# Editing a minibinder against a pyridoxamine 5'-phosphate oxidase family protein

The target is a pyridoxamine 5'-phosphate oxidase family protein from a Thorarchaeota archaeon.

Target sequence: MTEERVADGQRLVDIEAELRDRLMKLVENQLVGVLSTTSEGEPYSCLVSFWFTENLENLVFATKRARLKYRKMMQNPNVSLIIDDRKNRPDDFQRVISATVMGTARDTEGELRKRYMEALLERHPYLSEFVRAPDTAIIEVSVKRIYIVADFEDVTTVTPGRDNS

Starting binder: MTDEEIKERVKEIQGEFSGEELIEALKKLIKENDAEAVWDALTELGAENPLELMNEVLRAMMQ

Backbone model:
């Protein structure tokens, strides 16, 4: 039982408070995650600098429209991201947490793009030229599920912001 | 610099530097060029633990 994945997601407010706090600290403290895309059955993984909304409903990052990752997302919007605090240190391995975010990506425009760009710049001020460049897309990932693994234990599944929909 | 030139520079940097010198060289390259191109080059060239390295570089840029 404990080794099987929980298929149905819990709401963020319904998970154990300590686990929720650790998840929120993970997404606040990590600057970079691993994006995975797929198109025509071919996967591609790369790094992105992200910002996560406080309710965990949306994850935001920037990418040049000329990049392979952008074309793949426009062809197939289904993506995942891994956010991980593991340092591969023996004394640290039992207190690790990772999150796998599953969702759908879209390019943003207008006021939404502007708001997301400003949030990204507040979090990553050192990337201003990259983020502000006119050929840079501001991507919204609408989060469907988050799989949480803590301390090499069971997976906890979260469906943010909604009643199991 | 072009993406190809950035990739060649990342390859040279990884071959010439380690530890803090590697972090500082990558930080300088990101400041002067397209940061995404540097990130993509690190993964395409098979850098050891590119996620941890990139987090370290970005943290160093905050100083």
């Amino acid at each position: 039982m404990t080794e099987e994945r929980v298929a149905d997601g819990q709401r963020l407010v319904d998970i154990e408070a300590e686990l929720r706090d650790r998840l929120m600290k993970l997404v606040e403290n990590q600057l970079v995650g691993v994006l995975s895309t797929t198109s025509e059955g071919e996967p591609y993984s790369c790094l992105v600098s992200f910002w996560f909304t406080e309710n965990l409903e949306n994850l935001v990052f920037a990418t040049k429209r000329a990049r392979l990752k952008y074309r793949k997302m426009m062809q197939n919007p289904n993506v995942s991201l891994i956010i991980d605090d593991r340092k591969n240190r023996p004394d640290d391995f039992q207190r690790v947490i990772s999150a796998t975010v599953m969702g759908t990506a879209r390019d943003t425009e207008g006021e939404l793009r502007k708001r997301y760009m400003e949030a990204l710049l507040e979090r990553h001020p050192y990337l201003s030229e990259f983020v502000r460049a006119p050929d840079t897309a501001i991507i919204e990932v609408s989060v469907k599920r988050i799989y949480i693994v803590a301390d090499f234990e069971d997976v906890t599944t979260v469906t943010p912001g909604r009643d199991n929909s | 610099m072009t993406d190809e030139e950035i990739k060649e520079r990342v390859k040279e940097i990884q071959g010439e530097f380690s530890g803090e010198e590697l972090i500082e060289a990558l930080k300088k390259l990101i400041k002067e060029n397209d940061a995404e191109a540097v990130w993509d080059a690190l993964t395409e060239l098979g850098a050891e633990n590119p996620l941890e390295l990139m987090n370290e570089v970005l943290r160093a840029m905050m100083q």

All structures and binding changes described here are computed predictions, not experimental observations.

## W39→F, L51→R and N55→Q

Q: The starting binder is the first reference for comparison. Its W39, in helix 3, packs against target S49, L127 and F130. In helix 4, L51 rests on target V32, G33, V34 and L47, and N55 hydrogen-bonds to the target backbone at L31 and V32. What do W39→F, L51→R and N55→Q do together?

A: The mutant is a better predicted binder and becomes the reference. R51 forms a salt bridge with target D84 and hydrogen-bonds to Q30 and the R86 backbone. Q55 keeps the backbone bonds and also reaches target Q30, while F39 only grazes the target. The added polar contacts may explain the gain, though no edit is isolated.

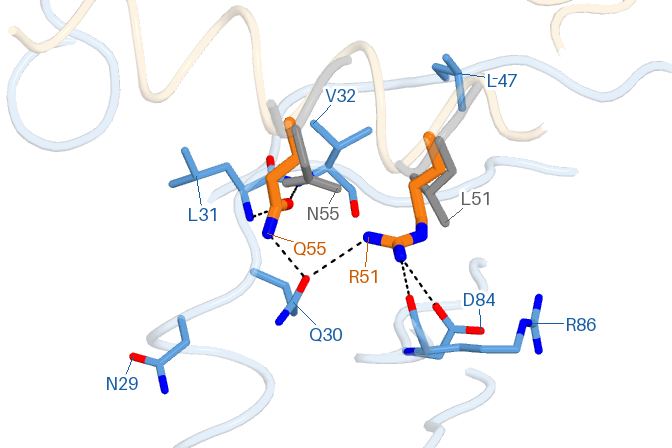
L51→R and N55→Q near target Q30, V32, D84 and R86, with old side chains gray, new ones orange and target residues blue. Each close-up shows one of several predicted models, with close polar atoms joined by dashes; the description keeps to bonds found in a majority of the models.

## T43→V, M54→I and M62→A

Q: Binder T43, in helix 3, brushes target S45 and L47. In helix 4, M54 contacts target V32 and L47, and M62 contacts Y126. What follows from T43→V, M54→I and M62→A?

A: The combination is predicted to be neutral, so the reference stays. V43 settles against target L47, while I54 and A62 keep their predecessors' partners. Similar nonpolar contacts probably give a similar result.

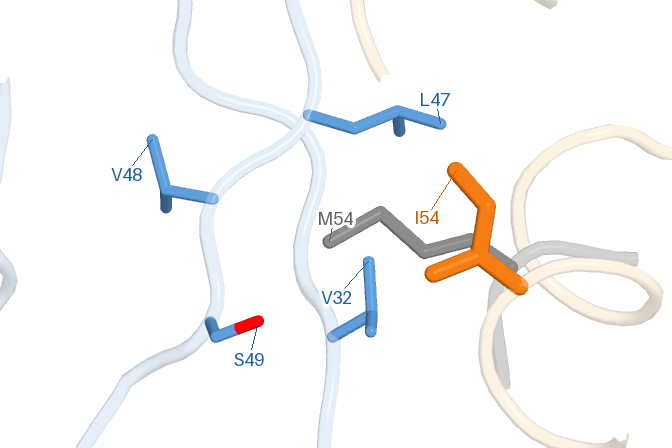
M54→I beside target V32 and L47.

## D34→W

Q: Binder D34, in a loop, forms a salt bridge with target R67. How does D34→W fare?

A: Predicted affinity is about the same, and the edit is set aside. W34 finds no lasting partner, but binder D40 now pairs with target R67 and binder N33 hydrogen-bonds to target K64, which may compensate.

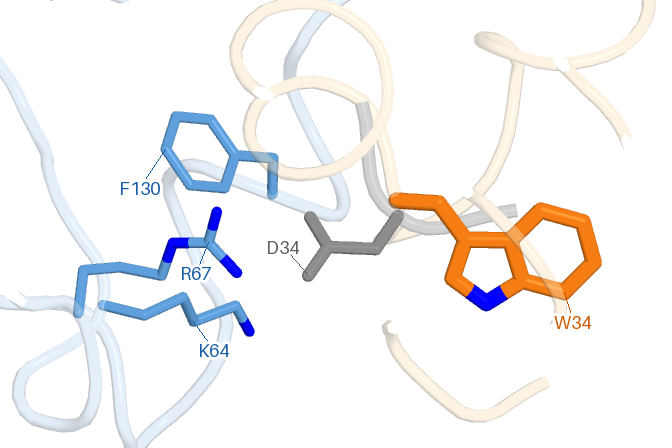
D34→W with target K64, R67 and F130.

## D3→Y and L58→I

Q: Binder D3, in helix 1, also pairs with target R67, while L58, in helix 4, lies against target L31 and Y126. What is the effect of D3→Y with L58→I?

A: The modelled interface deteriorates, and neither edit is kept. Y3 makes no steady contact, whereas I58 retains both partners. The lost salt bridge could be responsible, as could isoleucine's different branching.

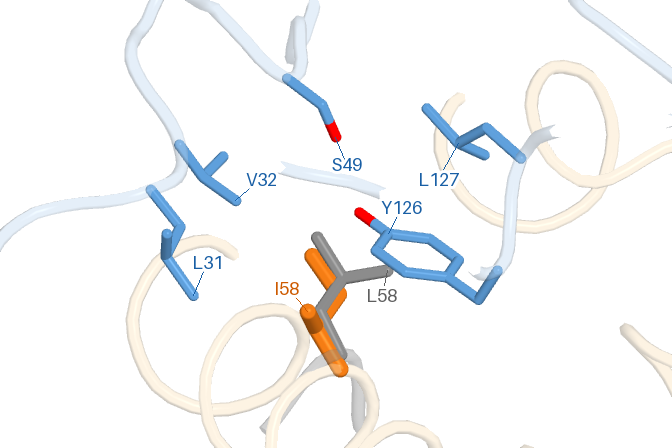
L58→I near target L31, V32 and Y126.

## Q55→F and M62→L

Q: Binder Q55 hydrogen-bonds to target Q30 and the backbone of L31 and V32, and M62 touches target Y126. What happens with Q55→F and M62→L?

A: This mutant is a poorer predicted binder and is dropped. L62 extends its packing to target L31 and P125. F55 lies against target Q30 and L31, but its ring cannot replace glutamine's hydrogen bonds, the likelier source of the loss.

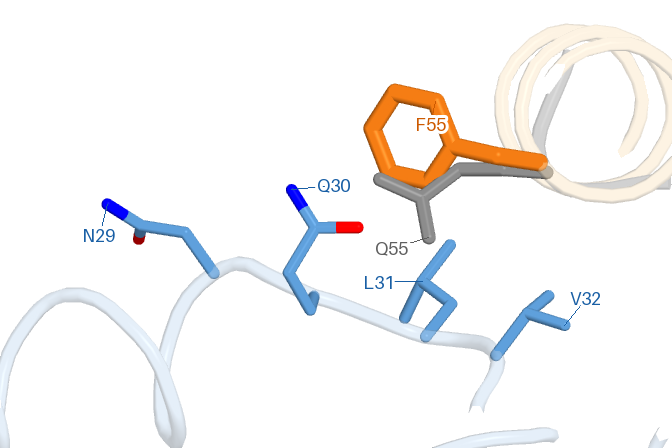
Q55→F beside target N29, Q30, L31 and V32.

## A37→F

Q: Binder A37, in helix 3, is only just in contact with target R67. What does the larger side chain of A37→F do?

A: It is expected to reduce affinity, so alanine stays. F37 packs on target R67, whose salt bridge with binder D3 disappears as one with D40 forms. The ring may disturb the acidic residues gathered around this arginine.

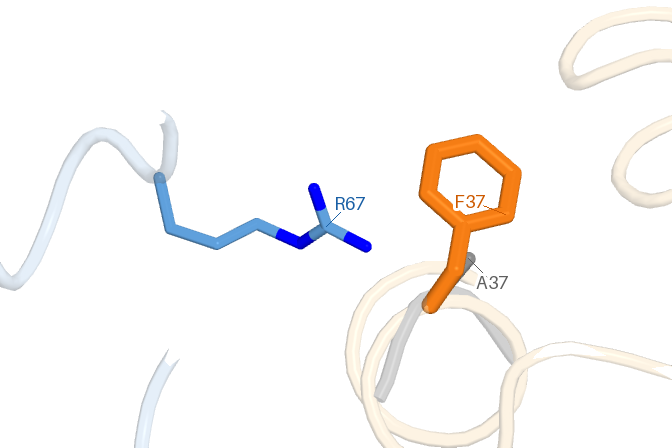
A37→F next to target R67.

## R51→H and Q55→Y

Q: Binder R51 makes polar contacts with target Q30, D84 and R86, and Q55 bonds to the target's Q30–V32 stretch. How do R51→H and Q55→Y compare with the reference?

A: The modelled interface deteriorates sharply, and both are rejected. H51 packs on target V32 and L47, and Y55 on Q30 and L31, but neither keeps its polar bonds. Packing alone seems insufficient at one or both positions.

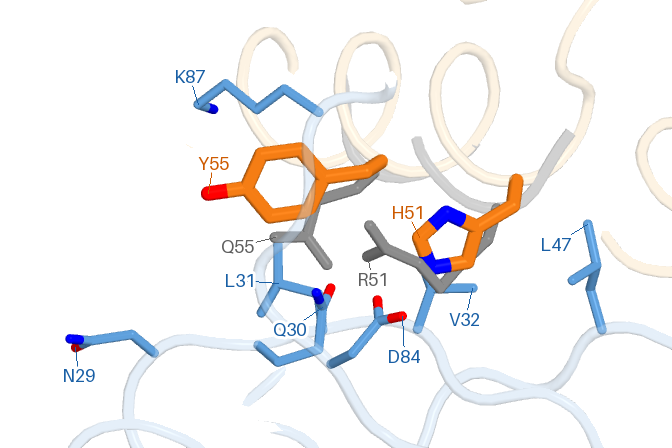
R51→H and Q55→Y near target Q30, L31, V32 and D84.

## N49→T, L58→N and M61→F

Q: Binder N49, in a loop, touches target N88. In helix 4, L58 contacts target L31 and Y126, and M61 also meets Y126. What comes of N49→T, L58→N and M61→F?

A: The mutant is a far poorer predicted binder and is discarded. It has no reliable modelled position on the target, so new contacts cannot be assigned. Placing polar asparagine against a hydrophobic patch is one plausible cause.

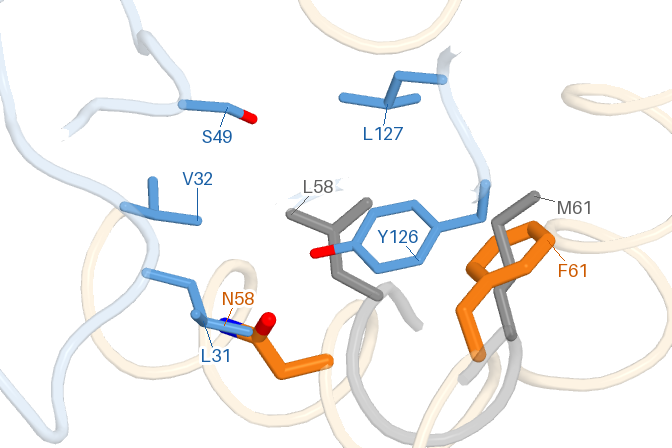
L58→N and M61→F overlaid on the reference's pose, near target L31 and Y126.

## D3→N, L58→P and M62→E

Q: Binder D3 pairs with target R67, while L58 and M62 both lean on target Y126. What do D3→N, L58→P and M62→E bring?

A: They are predicted to be strongly deleterious, and the reference stands. The binder's placement is too uncertain to interpret. Proline tends to break helices, glutamate puts a charge by a nonpolar patch, and asparagine cannot form a salt bridge, so any of them could contribute.

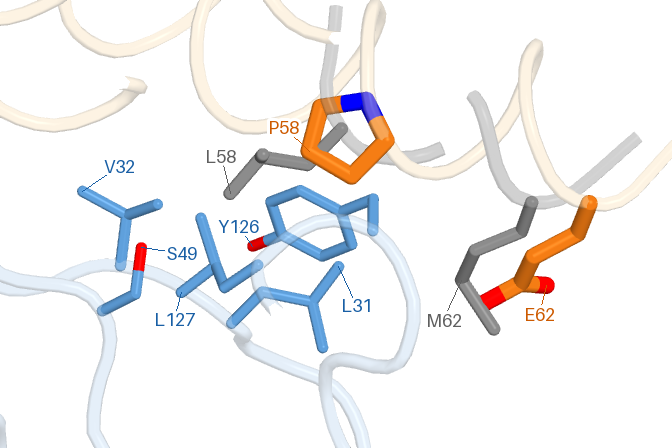
L58→P and M62→E with target L31, Y126 and L127.

## R51→M

Q: Besides its polar bonds to target Q30, D84 and R86, binder R51 packs on target V32 and L47. What does R51→M do alone?

A: Predicted affinity hardly changes, and arginine is retained. M51 gives up the polar bonds and lies against target V32, G33 and V34. Hydrophobic packing apparently can substitute, so the salt bridge to target D84 looks dispensable.

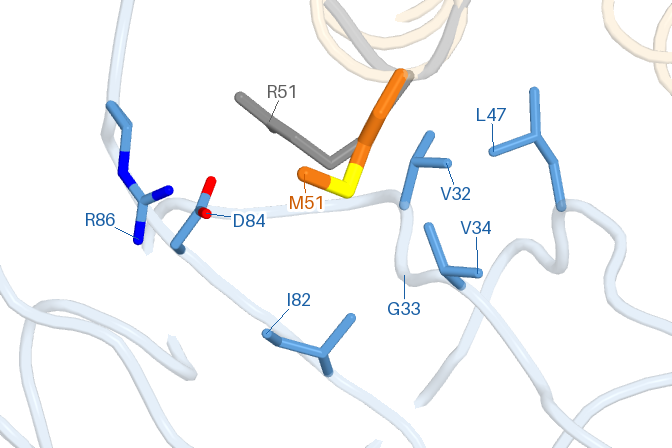
R51→M among target V32, G33, V34, L47 and D84.

## D34→L

Q: In the reference, binder D34 still pairs with target R67. What is the result of D34→L?

A: The edit is predicted to be deleterious and is not kept. L34 has no stable contact, and binder D40 pairs with target R67. Tryptophan lost the same salt bridge without penalty, so the contacts do not fully explain this result.

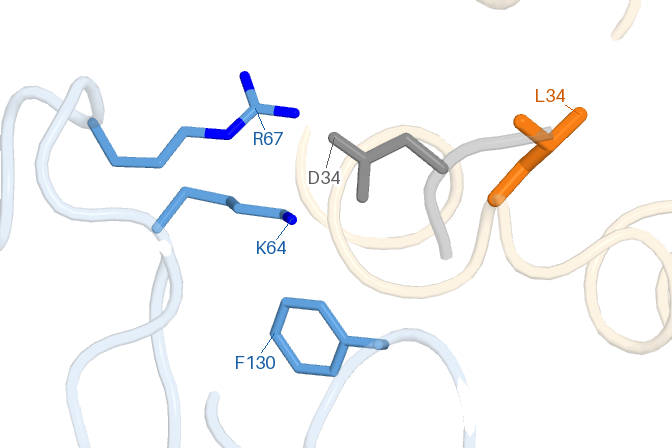
D34→L with target K64, R67 and F130.

## M54→L

Q: Binder M54 sits against V32 and L47, on the target's strands. How does M54→L perform?

A: The modelled interface improves, and this mutant becomes the reference. L54 keeps the same partners, and binder T43 now packs on target L47. Leucine is less flexible than methionine and suits helices better than isoleucine does, so it may fit this hydrophobic spot more snugly.

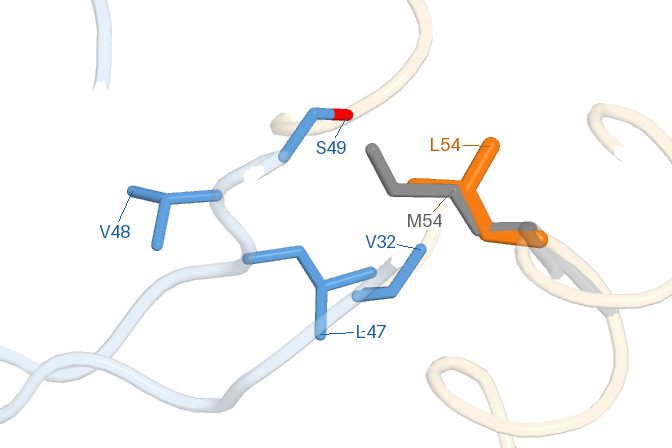
M54→L beside target V32 and L47.

## D34→E

Q: In the new reference, binder D34 forms salt bridges with target K64 and R67. What does lengthening it with D34→E do?

A: The edit is predicted to be neutral, and aspartate stays. E34 holds target K64 but releases R67. With the charge preserved beside a basic patch, the exact pairing seems to matter little.

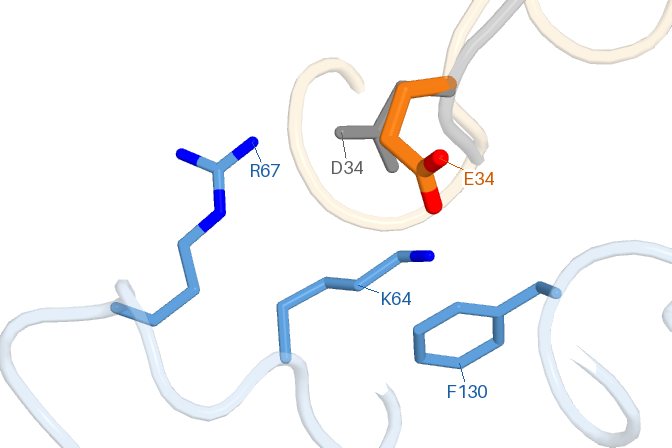
D34→E with target K64, R67 and F130.

## P50→A, R51→E and Q55→E

Q: In helix 4, binder P50 skims target L47, R51 pairs with target D84, and Q55 bonds to the target backbone at N29, L31 and V32. What about P50→A, R51→E and Q55→E?

A: The mutant is an equally good predicted binder, or nearly so, and the reference is unchanged. A50 still only skims target L47. E51 sits near the like-charged target D84 but forms a salt bridge with R86, which may offset the repulsion. E55 hydrogen-bonds to target Q30 and the L31 and V32 backbone, probably preserving much of glutamine's role.

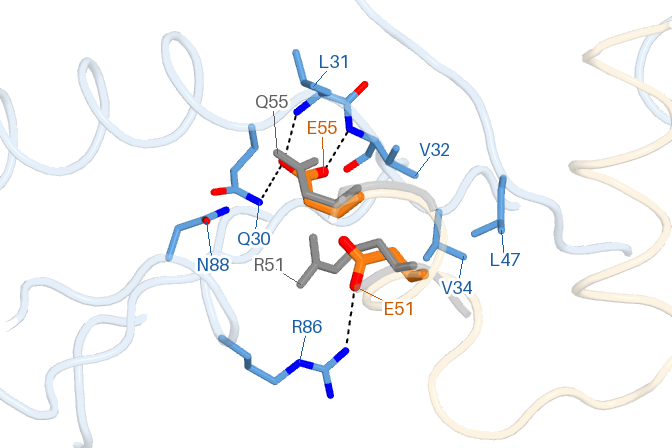
R51→E and Q55→E near target Q30, L31, V32 and R86.

## Q55→L

Q: Binder Q55 both packs on target Q30 and L31 and hydrogen-bonds to the nearby backbone. What does Q55→L do by itself?

A: It is expected to reduce affinity greatly, and glutamine stays. L55 keeps the packing but loses the hydrogen bonds, and binder R51 loses contact with target V32 and V34. This single edit suggests that the target's exposed backbone needs a polar partner, consistent with the phenylalanine and tyrosine mutants.

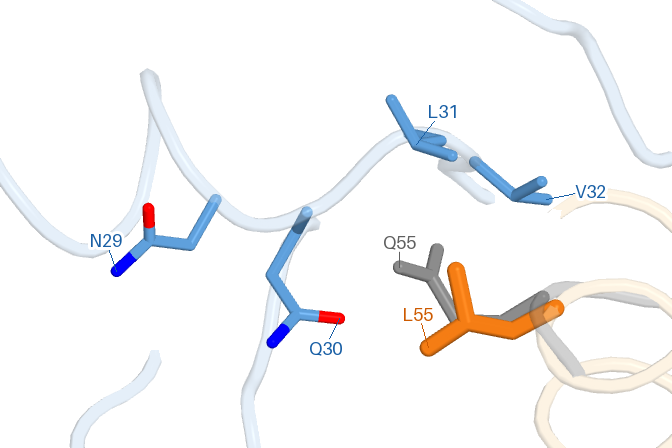
Q55→L beside target N29, Q30, L31 and V32.

## D40→R and L54→M

Q: Binder D40, in helix 3, forms a salt bridge with target K69, and L54 packs on target V32 and L47. What follows from D40→R with L54→M?

A: The pair is predicted to be highly deleterious and is dropped. No dependable binding pose emerges. Restoring methionine undoes an earlier gain, and arginine probably adds repulsion from target K69 and R67.

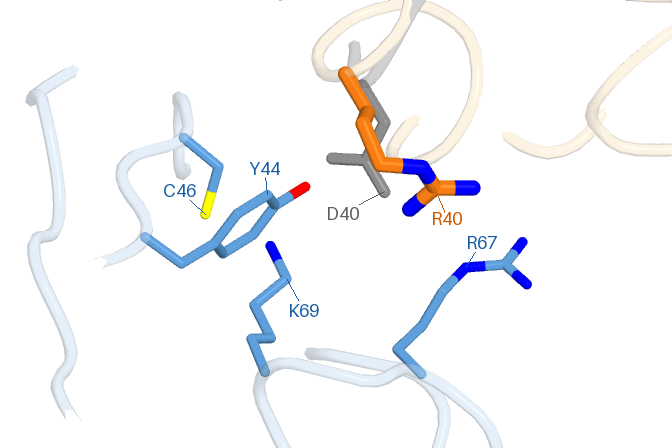
D40→R near target Y44, C46, R67 and K69.

## E52→D and M62→A

Q: At opposite ends of helix 4, binder E52 touches target K87 and M62 touches target Y126. How do E52→D and M62→A fare?

A: Together they are expected to enhance affinity, and the mutant becomes the reference. The shorter D52 packs on target K87 and N88 and hydrogen-bonds to the N88 backbone, while A62 still meets Y126. The new bond is a plausible cause, although neither edit is tested alone.

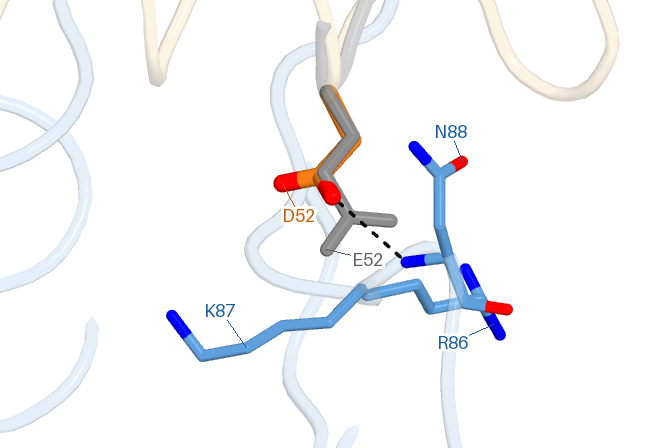
E52→D beside target R86, K87 and N88.

## N49→E, D52→E and Q55→M

Q: Binder N49 and D52 both hydrogen-bond to target N88, and Q55 bonds to the target backbone at N29, L31 and V32. What do N49→E, D52→E and Q55→M do?

A: The modelled interface deteriorates markedly, so none is kept. E49 makes only glancing contact, E52 touches just target K87, and M55 packs on target Q30, L31 and V32. Each loses its hydrogen bonding, and the leucine result suggests that position 55 could explain much of the drop.

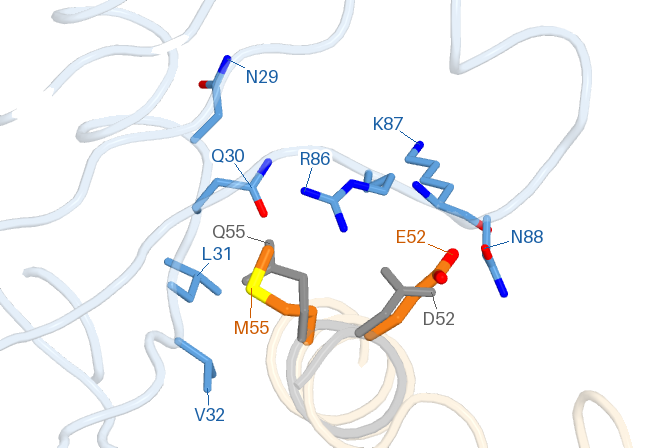
Q55→M and D52→E near target Q30, L31, V32, K87 and N88.

## S18→K

Q: Binder S18 lies in a loop and has no persistent contact with the target. What is the effect of S18→K?

A: It is predicted to be neutral, and the reference stays. K18 also makes no steady contact, as suits a position away from the interface. Binder N49 and D52 loosen their hold on target N88, with no evident link to the edit.

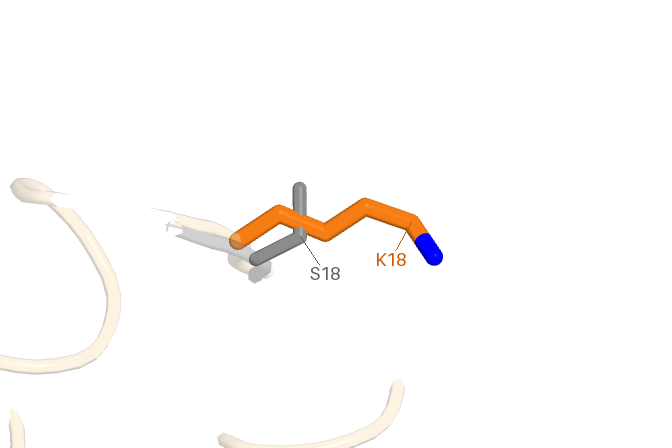
S18→K, with no target residue close enough to be drawn.

## The final design

The best design overall carries W39→F, L51→R, E52→D, M54→L, N55→Q and M62→A. It is a far better predicted binder than the starting design, and its interface is modelled with confidence.

Final binder: MTDEEIKERVKEIQGEFSGEELIEALKKLIKENDAEAVFDALTELGAENPRDLLQEVLRAMAQ

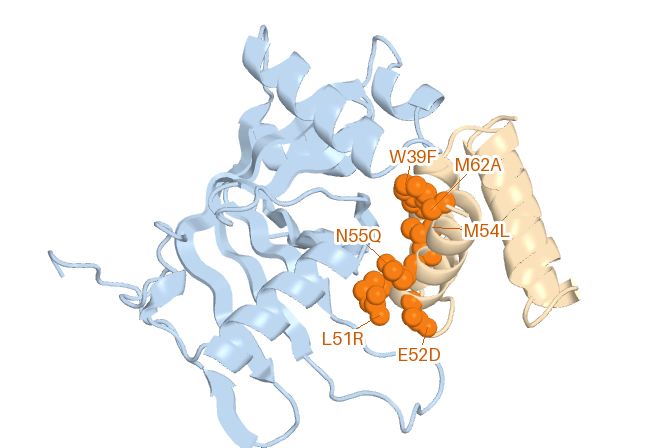
The final complex, with the target pale blue, the binder pale orange and side chains that differ from the start as orange spheres.

## What this target wants from a binder

The predictions favor a binder whose helix 4 combines backbone hydrogen bonding with hydrophobic packing. Binder position 55 gives the clearest lesson: it needs a polar side chain, such as glutamine, to engage the target backbone at N29, L31 and V32. Glutamate is tolerated in combination, but every mutant with a hydrophobic or aromatic residue there is a poorer predicted binder.

Leucine is favored at binder position 54, against target V32 and L47. Leucine also appears suited to position 58, against target L31 and Y126, though its replacements always come with other edits. Position 62 can be as small as alanine. Position 51 accepts arginine, methionine or, in combination, glutamate. Short polar residues at 49 and 52 appear to suit the target loop at K87 and N88.

Facing target K64, R67 and K69, the modelled binder presents acidic D3, D34, E36 and D40, although E36 is never varied and position 34 tolerates some changes. The predictions argue against leucine at 34 and a bulky ring at 37 and, less directly, against positive charge at 40 and asparagine or proline at 58.